Interviewer: The target is a reverse transcriptase zinc-binding domain-containing protein from Brassica: MLTRDRLRSWGLVIPEECLLCSHAAETSSHLFFECHFSTSVWRVLLSKLRHNFPTELEEIIPWLISVPVHKKIKIILKLVFQAAAYFIWRERNSRLHSGLNKPPSIIVKEIHLQVRAKLLGLDRENTHAITSQRRNEQSYLSTWFDRFQA

The starting minibinder is: MSENEKALELLQEIMDEEGPSEEFRKEMIEEALEFLEQMAKNGPADAKIILFMLGLDMLAKDIEKDDDDDDEEDKKLLDIITKALKKASKQ

In silico complex, binder last:
């Protein structure tokens, strides 16, 4: 009969060191915001952002709601943070049982692909609103390329 | 896909190397799923990450919804998640 202790010995043990960098204990704040792997990802994603984001997990969601930026920039920030957290966590979990490690640059590409796809969908679903505003306002994709791409 | 489903995929990969019977594999997966649910409830670091990712996912899904009569349950859940994150961080 398999017990919880046997399952822990089979690879469900939470590692003591960060799987992304191997230089520090894996805390939630380290995994996402202190690890050199993760900071490399964030640096590329948010290099043009003038507002500093907090690095405590409990402060990120309130900050995303309240940060004083244009509405479309705020929406893009929410999508970027959601995608980045997902792909960083997915890569960390993949390393628990795989010998194939993705570098930060591949993670950035995956995040860019997901964010661009969602922005395209937003621009297309708001075709009526976009048509009525297109001469006076930027699309989500145009905002992304102007404000988030170097 | 939930965090439990991802953990289940990891366990299936491990079990494939051993080649057990289908009933044995199913029993293993169900026990591993229950274990991960208990770790999520009892492990503060894992709970913070799960709550954080759920909160970000809800923020992202709110953008994609178009109705003005929004899901009041989603707003309540986001508030609960945000408060739980703050409580977990002070312990």
């Amino acid at each position: 009969m398999l017990t919880r202790d046997r399952l822990r010995s089979w690879g469900l043990v939470i590692p003591e060191e960060c799987l992304l960098c191997s230089h520090a204990a894996e805390t939630s704040s380290h995994l996402f915001f202190e690890c050199h792997f993760s900071t490399s990802v964030w640096r590329v994603l948010l290099s043009k952002l003038r507002h500093n984001f907090p690095t405590e997990l409990e402060e990120i969601i309130p900050w995303l709601i309240s940060v004083p930026v244009h509405k479309k920039i705020k929406i893009i920030l929410k999508l970027v943070f959601q995608a980045a957290a997902y792909f960083i966590w997915r890569e960390r979990n993949s390393r628990l049982h795989s010998g194939l490690n993705k570098p930060p640059s591949i993670i950035v590409k995956e995040i860019h692909l997901q964010v661009r796809a969602k922005l395209l969908g937003l621009d297309r679903e708001n075709t009526h609103a976009i048509t009525s505003q297109r001469r006076n306002e930027q699309s989500y994709l145009s905002t992304w390329f102007d404000r988030f791409q170097a | 896909m939930s965090e439990n489903e991802k953990a289940l995929e990891l366990l299936q990969e491990i079990m494939d190397e051993e080649g057990p019977s289908e009933e044995f594999r199913k029993e293993m997966i169900e026990e591993a799923l229950e274990f991960l649910e208990q770790m999520a409830k009892n492990g503060p670091a894992d709970a913070k990450i799960i709550l954080f990712m759920l909160g970000l996912d809800m923020l992202a899904k709110d953008i994609e919804k178009d109705d003005d009569d929004d899901d009041e349950e989603d707003k309540k859940l986001l508030d609960i998640i945000t408060k739980a994150l703050k409580k977990a961080s002070k312990q």

Designer: All structures and binding outcomes here are computed, not measured.

Interviewer: Up, down or flat: how do the binder changes L10->N and L59->E affect binding?

Designer: Far down, in the prediction, with no reliable placement on the target. L10 has no steady contact, but L59, on helix 3, rests against target L64, I65 and K78. Putting a charge on that largely greasy patch is the likelier cause.

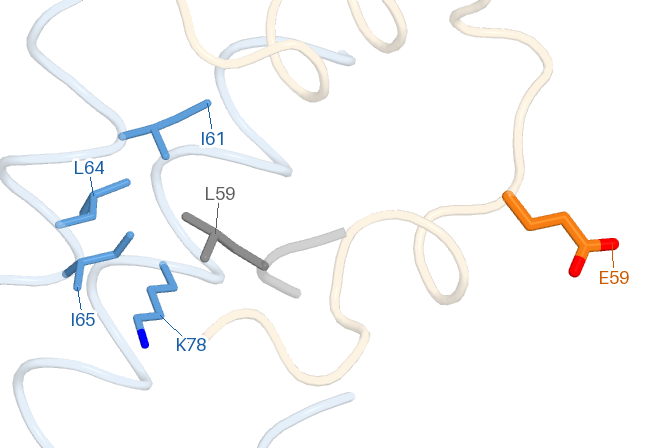
L59->E, overlaid on the earlier pose, with the old side chain gray, the new orange, and target I61, L64, I65 and K78 blue. These views use one predicted model apiece and draw its polar contacts as dashes; the text counts only contacts that most of the models share.

Interviewer: Is E3->W with E34->K expected to increase affinity?

Designer: No; little difference is expected. On helix 1, W3 reaches target W10 and L12, where glutamate had no steady partner, while position 34 stays unengaged. The binder shifts and its E5 hydrogen-bonds to target H97, but these additions bring no evident benefit.

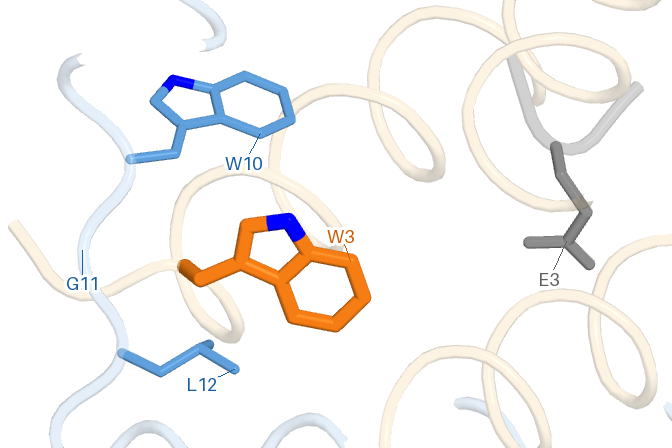
E3->W near target W10, G11 and L12, with the old binder overlaid on the new pose.

Interviewer: Could F52->Y with D57->Y weaken the interaction?

Designer: Yes, a large loss is predicted, with no convincing bound arrangement. On helix 3, F52 nestles among target F32, F33, L57 and I60, while D57 only grazes target Q82. Either tyrosine could be responsible.

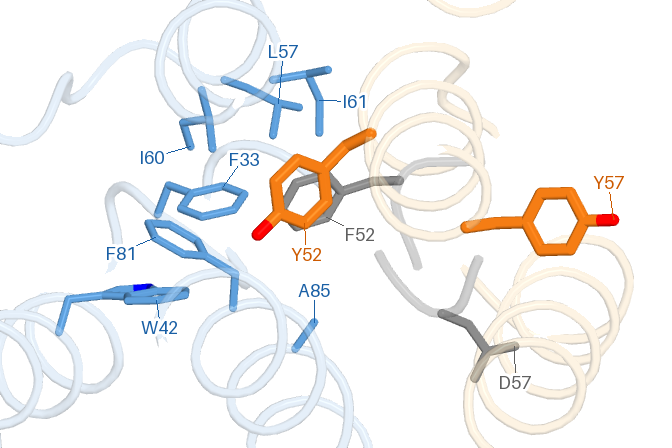
F52->Y and D57->Y with target F33, W42, L57, I60 and F81.

Interviewer: How does binding shift, if at all, with E13->R and F52->Y?

Designer: Predicted binding shifts sharply downward, again without a reliable placement. E13, on helix 1, has no steady contact, so suspicion falls on the recurring tyrosine. Its hydroxyl may be buried without a partner in that hydrophobic pocket.

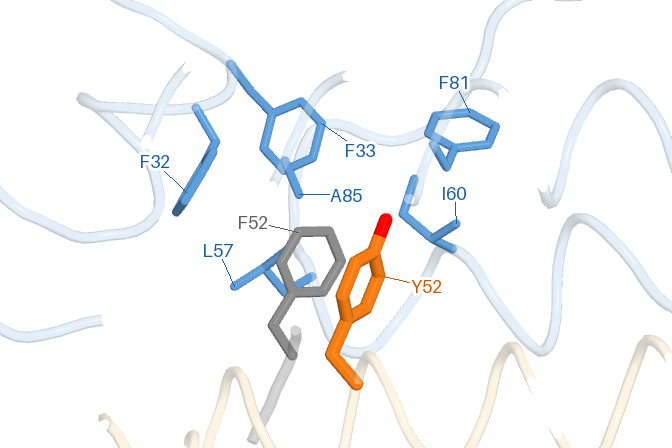
F52->Y among target F32, F33, L57 and I60.

Interviewer: Up, down or flat for F24->N with F52->L?

Designer: Flat, as modelled. Position 24 stays off the interface. As the binder shifts, L52 keeps target L57 and I60 and trades F32 and F33 for I61. The pocket apparently accepts a hydrophobic side chain without a ring.

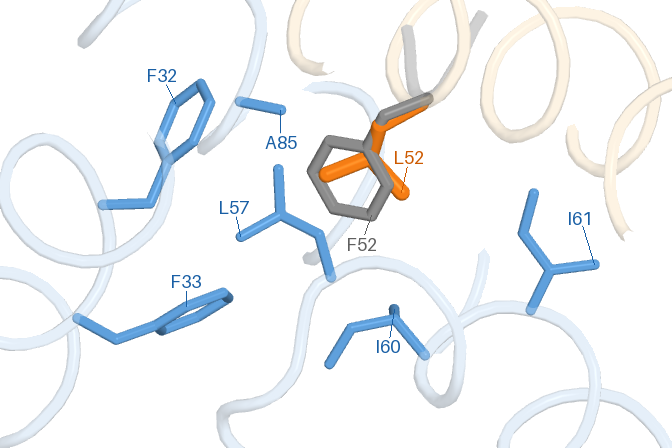
F52->L among target F32, F33, L57, I60 and I61.

Interviewer: Should E13->H with K86->E raise affinity?

Designer: No; similar affinity is expected. H13 stays unengaged. On helix 4, K86 leans on target E58, which the glutamate hardly reaches, perhaps because like charges repel. The binder moves, and its F35 meets target L7.

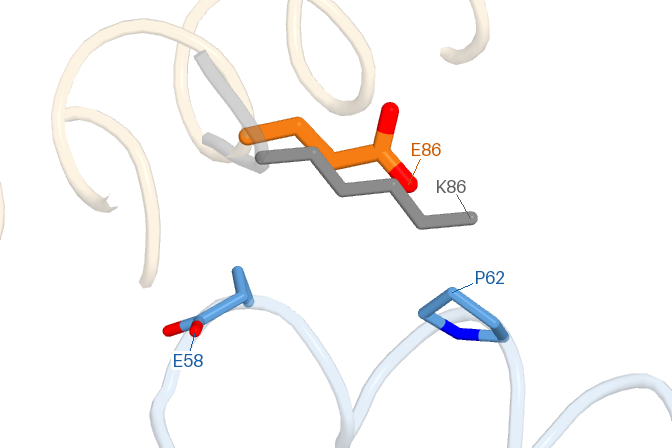
K86->E beside target E58 and P62.

Interviewer: Could E13->S, F35->Q and K48->M weaken binding?

Designer: Unlikely; it is predicted to stay similar. With some repositioning, S13 remains free and Q35 newly brushes target T3. On helix 3, M48 settles against target L57, where lysine only skimmed S28, L57 and E58.

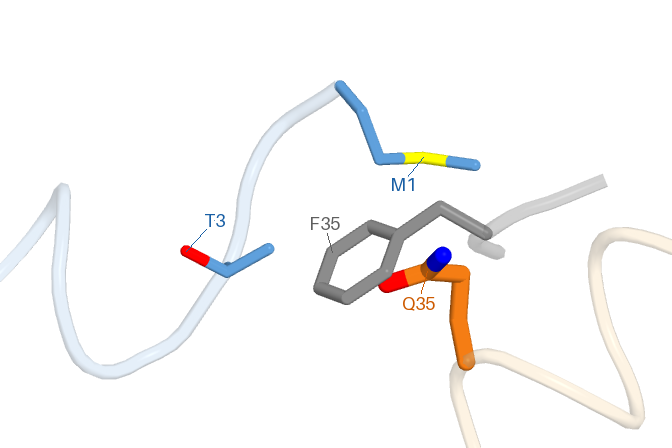
F35->Q near target M1 and T3, with the old binder overlaid on the new pose.

Interviewer: How does binding shift with F24->V, L56->Q and L85->G?

Designer: Steeply downward, the prediction says, with no dependable complex. F24 has no steady contact, but L56 lies against target F81 and Q82, and L85 against target E58. Glutamine may be too polar beside that ring, and glycine may loosen helix 4; their effects can't be separated.

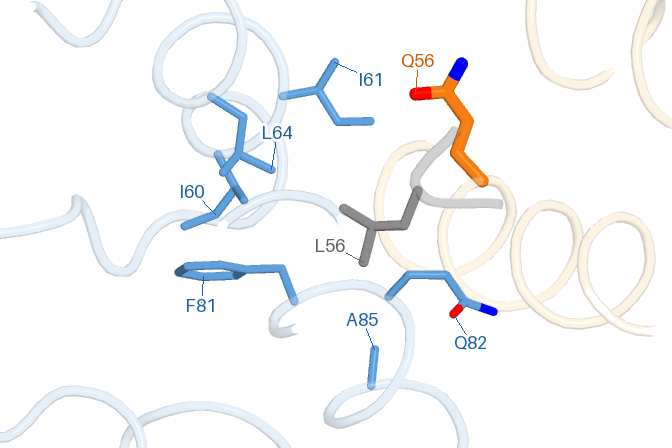
L56->Q, overlaid on the earlier pose, near target I61, F81 and Q82.

Interviewer: Up, down or flat for M53->R with L59->I?

Designer: Far down, as computed, and the binder's placement is uncertain. M53 sits against target A85, Y86 and W89, plausibly a poor home for a charge. Isoleucine, branching near the backbone, might also fit target L64, I65 and K78 less well.

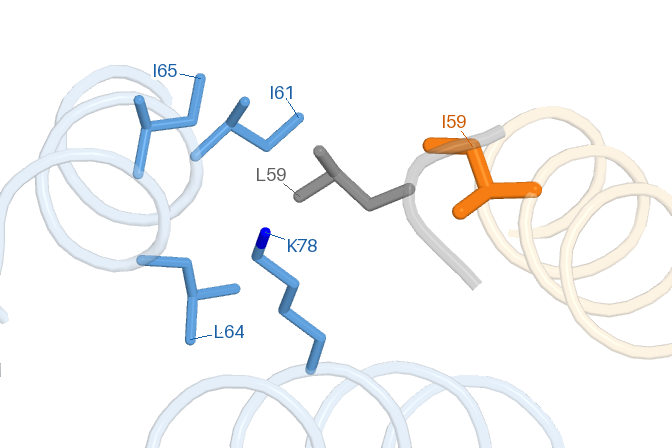
L59->I, overlaid on the earlier pose, near target L64, I65 and K78.

Interviewer: Is E13->R with K48->Q expected to increase affinity?

Designer: No; it is expected to hold level. Q48 replaces lysine's light contacts with a hydrogen bond to target S28, while the binder shifts and its S89 loses packing against target E58. R13 remains free, and its tolerance here further implicates F52->Y in the earlier loss.

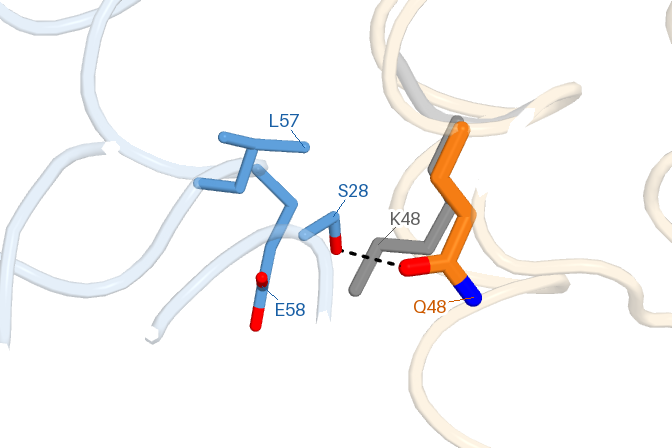
K48->Q beside target S28, L57 and E58.

Interviewer: Could D46->F with I49->T weaken the interaction?

Designer: Unlikely; predicted binding stays similar, so the start remains the running best. In a loop, F46 covers target L12 and I14, where aspartate just grazed I14. T49 keeps isoleucine's contacts with target F32 and W89 and hydrogen-bonds to S28, as does the backbone of binder A45 in the shifted pose. Gains and losses may cancel.

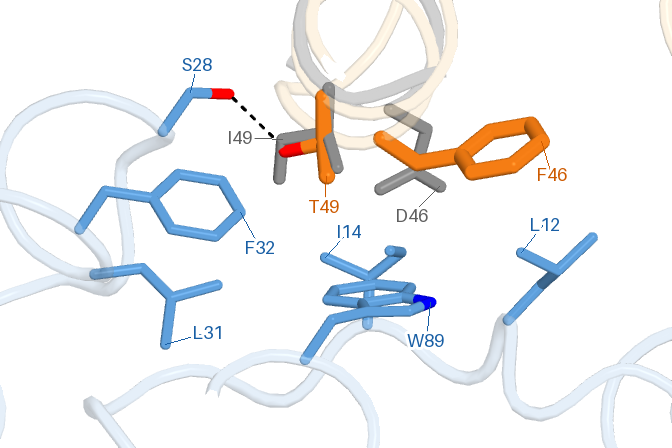
D46->F and I49->T with target L12, I14, S28, F32 and W89.

Interviewer: How does binding shift with F52->W, M53->F and L59->M?

Designer: Strongly upward in the prediction, making this the running best. W52 keeps the pocket contacts, adds target A85 and hydrogen-bonds to the backbone of target L57. F53 holds target A85 and W89, exchanging Y86 for F32, while M59 keeps target L64 and K78 but loses I65.

The binder also shifts, gaining a backbone hydrogen bond between its N42 and target N93. Larger rings may fill this aromatic surface better, though no single change can claim the credit.

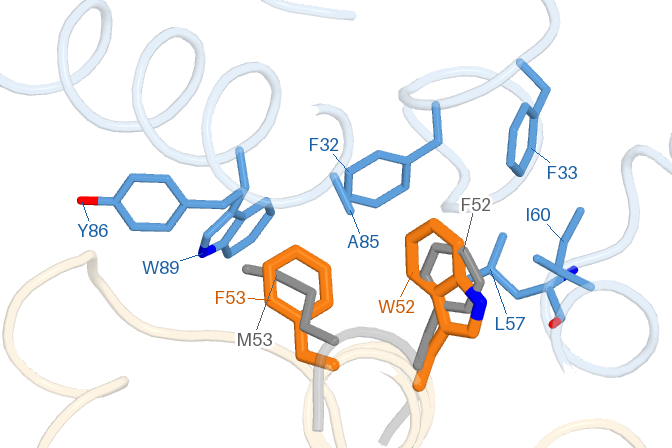
F52->W and M53->F among target F32, F33, L57, A85 and W89.

Interviewer: Up, down or flat when G55->S and L85->K are added?

Designer: Far down, as modelled, with no trustworthy placement. G55 lies just against target I61, perhaps leaving little room for a side chain. L85 rests on target E58, and although lysine offers an opposite charge, leucine's shape may matter more.

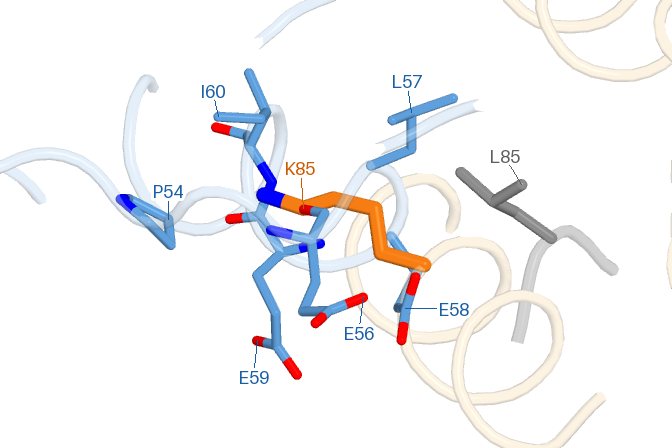
L85->K, overlaid on the earlier pose, near target L57, E58 and E59.

Interviewer: Is W52->F with K86->R expected to increase affinity?

Designer: Yes, an increase is expected, and this becomes the running best. R86 keeps lysine's contact with target E58 and adds a salt bridge to target E59. F52 retains only target L57 and I60, while F53 picks up target Y86. Arginine's broad charged tip plausibly suits the acidic pair, but either change could contribute.

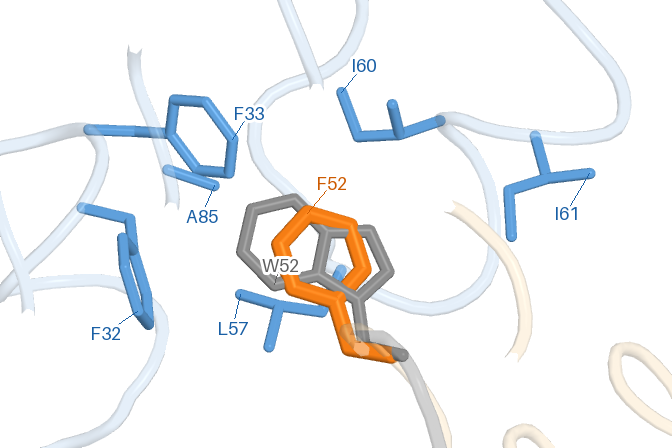
W52->F among target F32, F33, L57, I60 and A85.

Interviewer: Could D57->A, E64->Y and R86->M weaken binding?

Designer: Yes, considerably, by the prediction. M86 still touches target E58 but cannot form the salt bridge to E59, a plausible cause. A57 gives up a faint contact with target Q82, which binder A60 also loses. In the loop, Y64 lies on target L122, where glutamate skimmed E125.

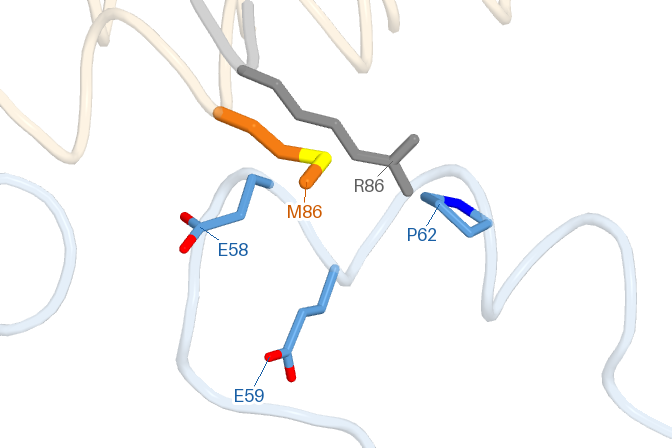
R86->M beside target E58, E59 and P62.

Interviewer: How does binding shift with K48->R and L85->F?

Designer: Predicted binding falls steeply. R48 leaves target L57 for a salt bridge with target E58, which F85 touches as leucine did. However, binder R86 loses both target glutamates, and T82 loses target P62. Disturbing helix 4 seems to outweigh the packing gained elsewhere.

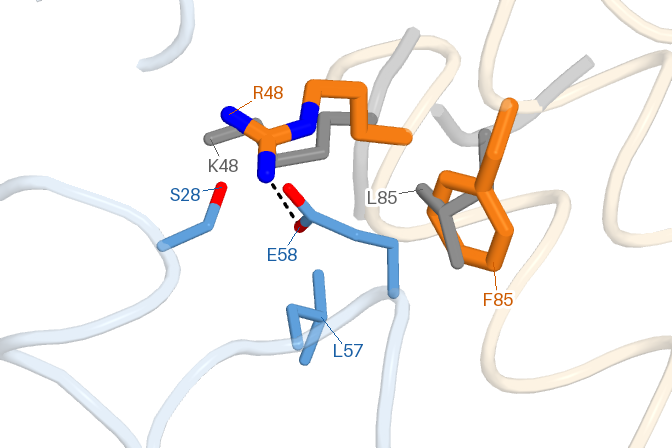
K48->R and L85->F near target S28, L57 and E58.

Interviewer: Up, down or flat for A60->V with S89->K?

Designer: Flat, as computed, so neither is kept. On helix 3, V60 reaches target L79 as well as Q82. On helix 4, K89 replaces a hydrogen bond to target E58 with a salt bridge. The contacts don't explain the lack of gain.

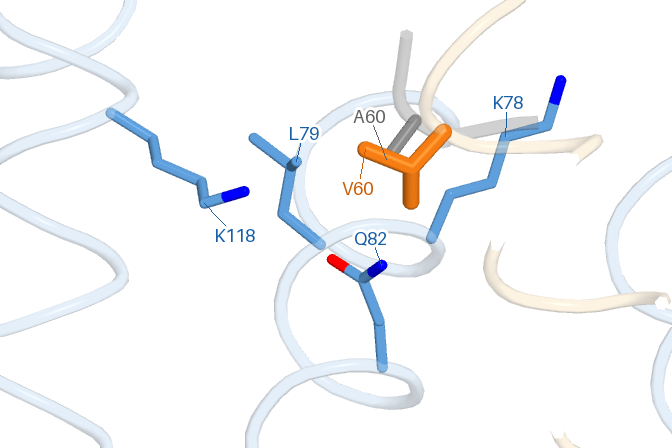
A60->V near target K78, L79, Q82 and K118.

Interviewer: Which design is best overall?

Designer: The one carrying M53->F, L59->M and K86->R, predicted to bind far better than the start: MSENEKALELLQEIMDEEGPSEEFRKEMIEEALEFLEQMAKNGPADAKIILFFLGLDMMAKDIEKDDDDDDEEDKKLLDIITKALRKASKQ

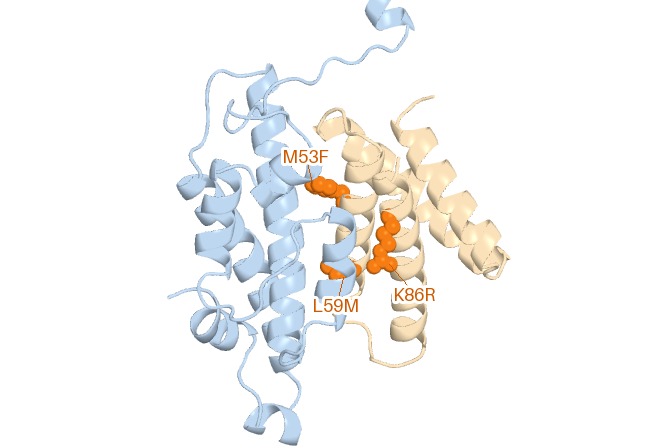
The final complex, with the target pale blue, the binder pale orange and side chains differing from the start as orange spheres.

Interviewer: What does this target want from a binder?

Designer: The predictions favor a hydrophobic face along helix 3. Binder I49 and an aromatic F53 meet target F32 and W89, and F52 meets target L57 and I60, with leucine or tryptophan also accommodated. Farther along, L56 covers target F81, M59 meets target L64 and K78, and the loop's I63 reaches target I75 and L79. On helix 4, they favor leucine at 85 and arginine at 86, facing target E58 and E59.

They argue against tyrosine at binder position 52. Less certainly, because the changes come in groups, they disfavor polar or charged side chains at 53, 56 and 59, replacing L85, and losing R86's salt bridge. Extra contacts around the rim bring little predicted benefit.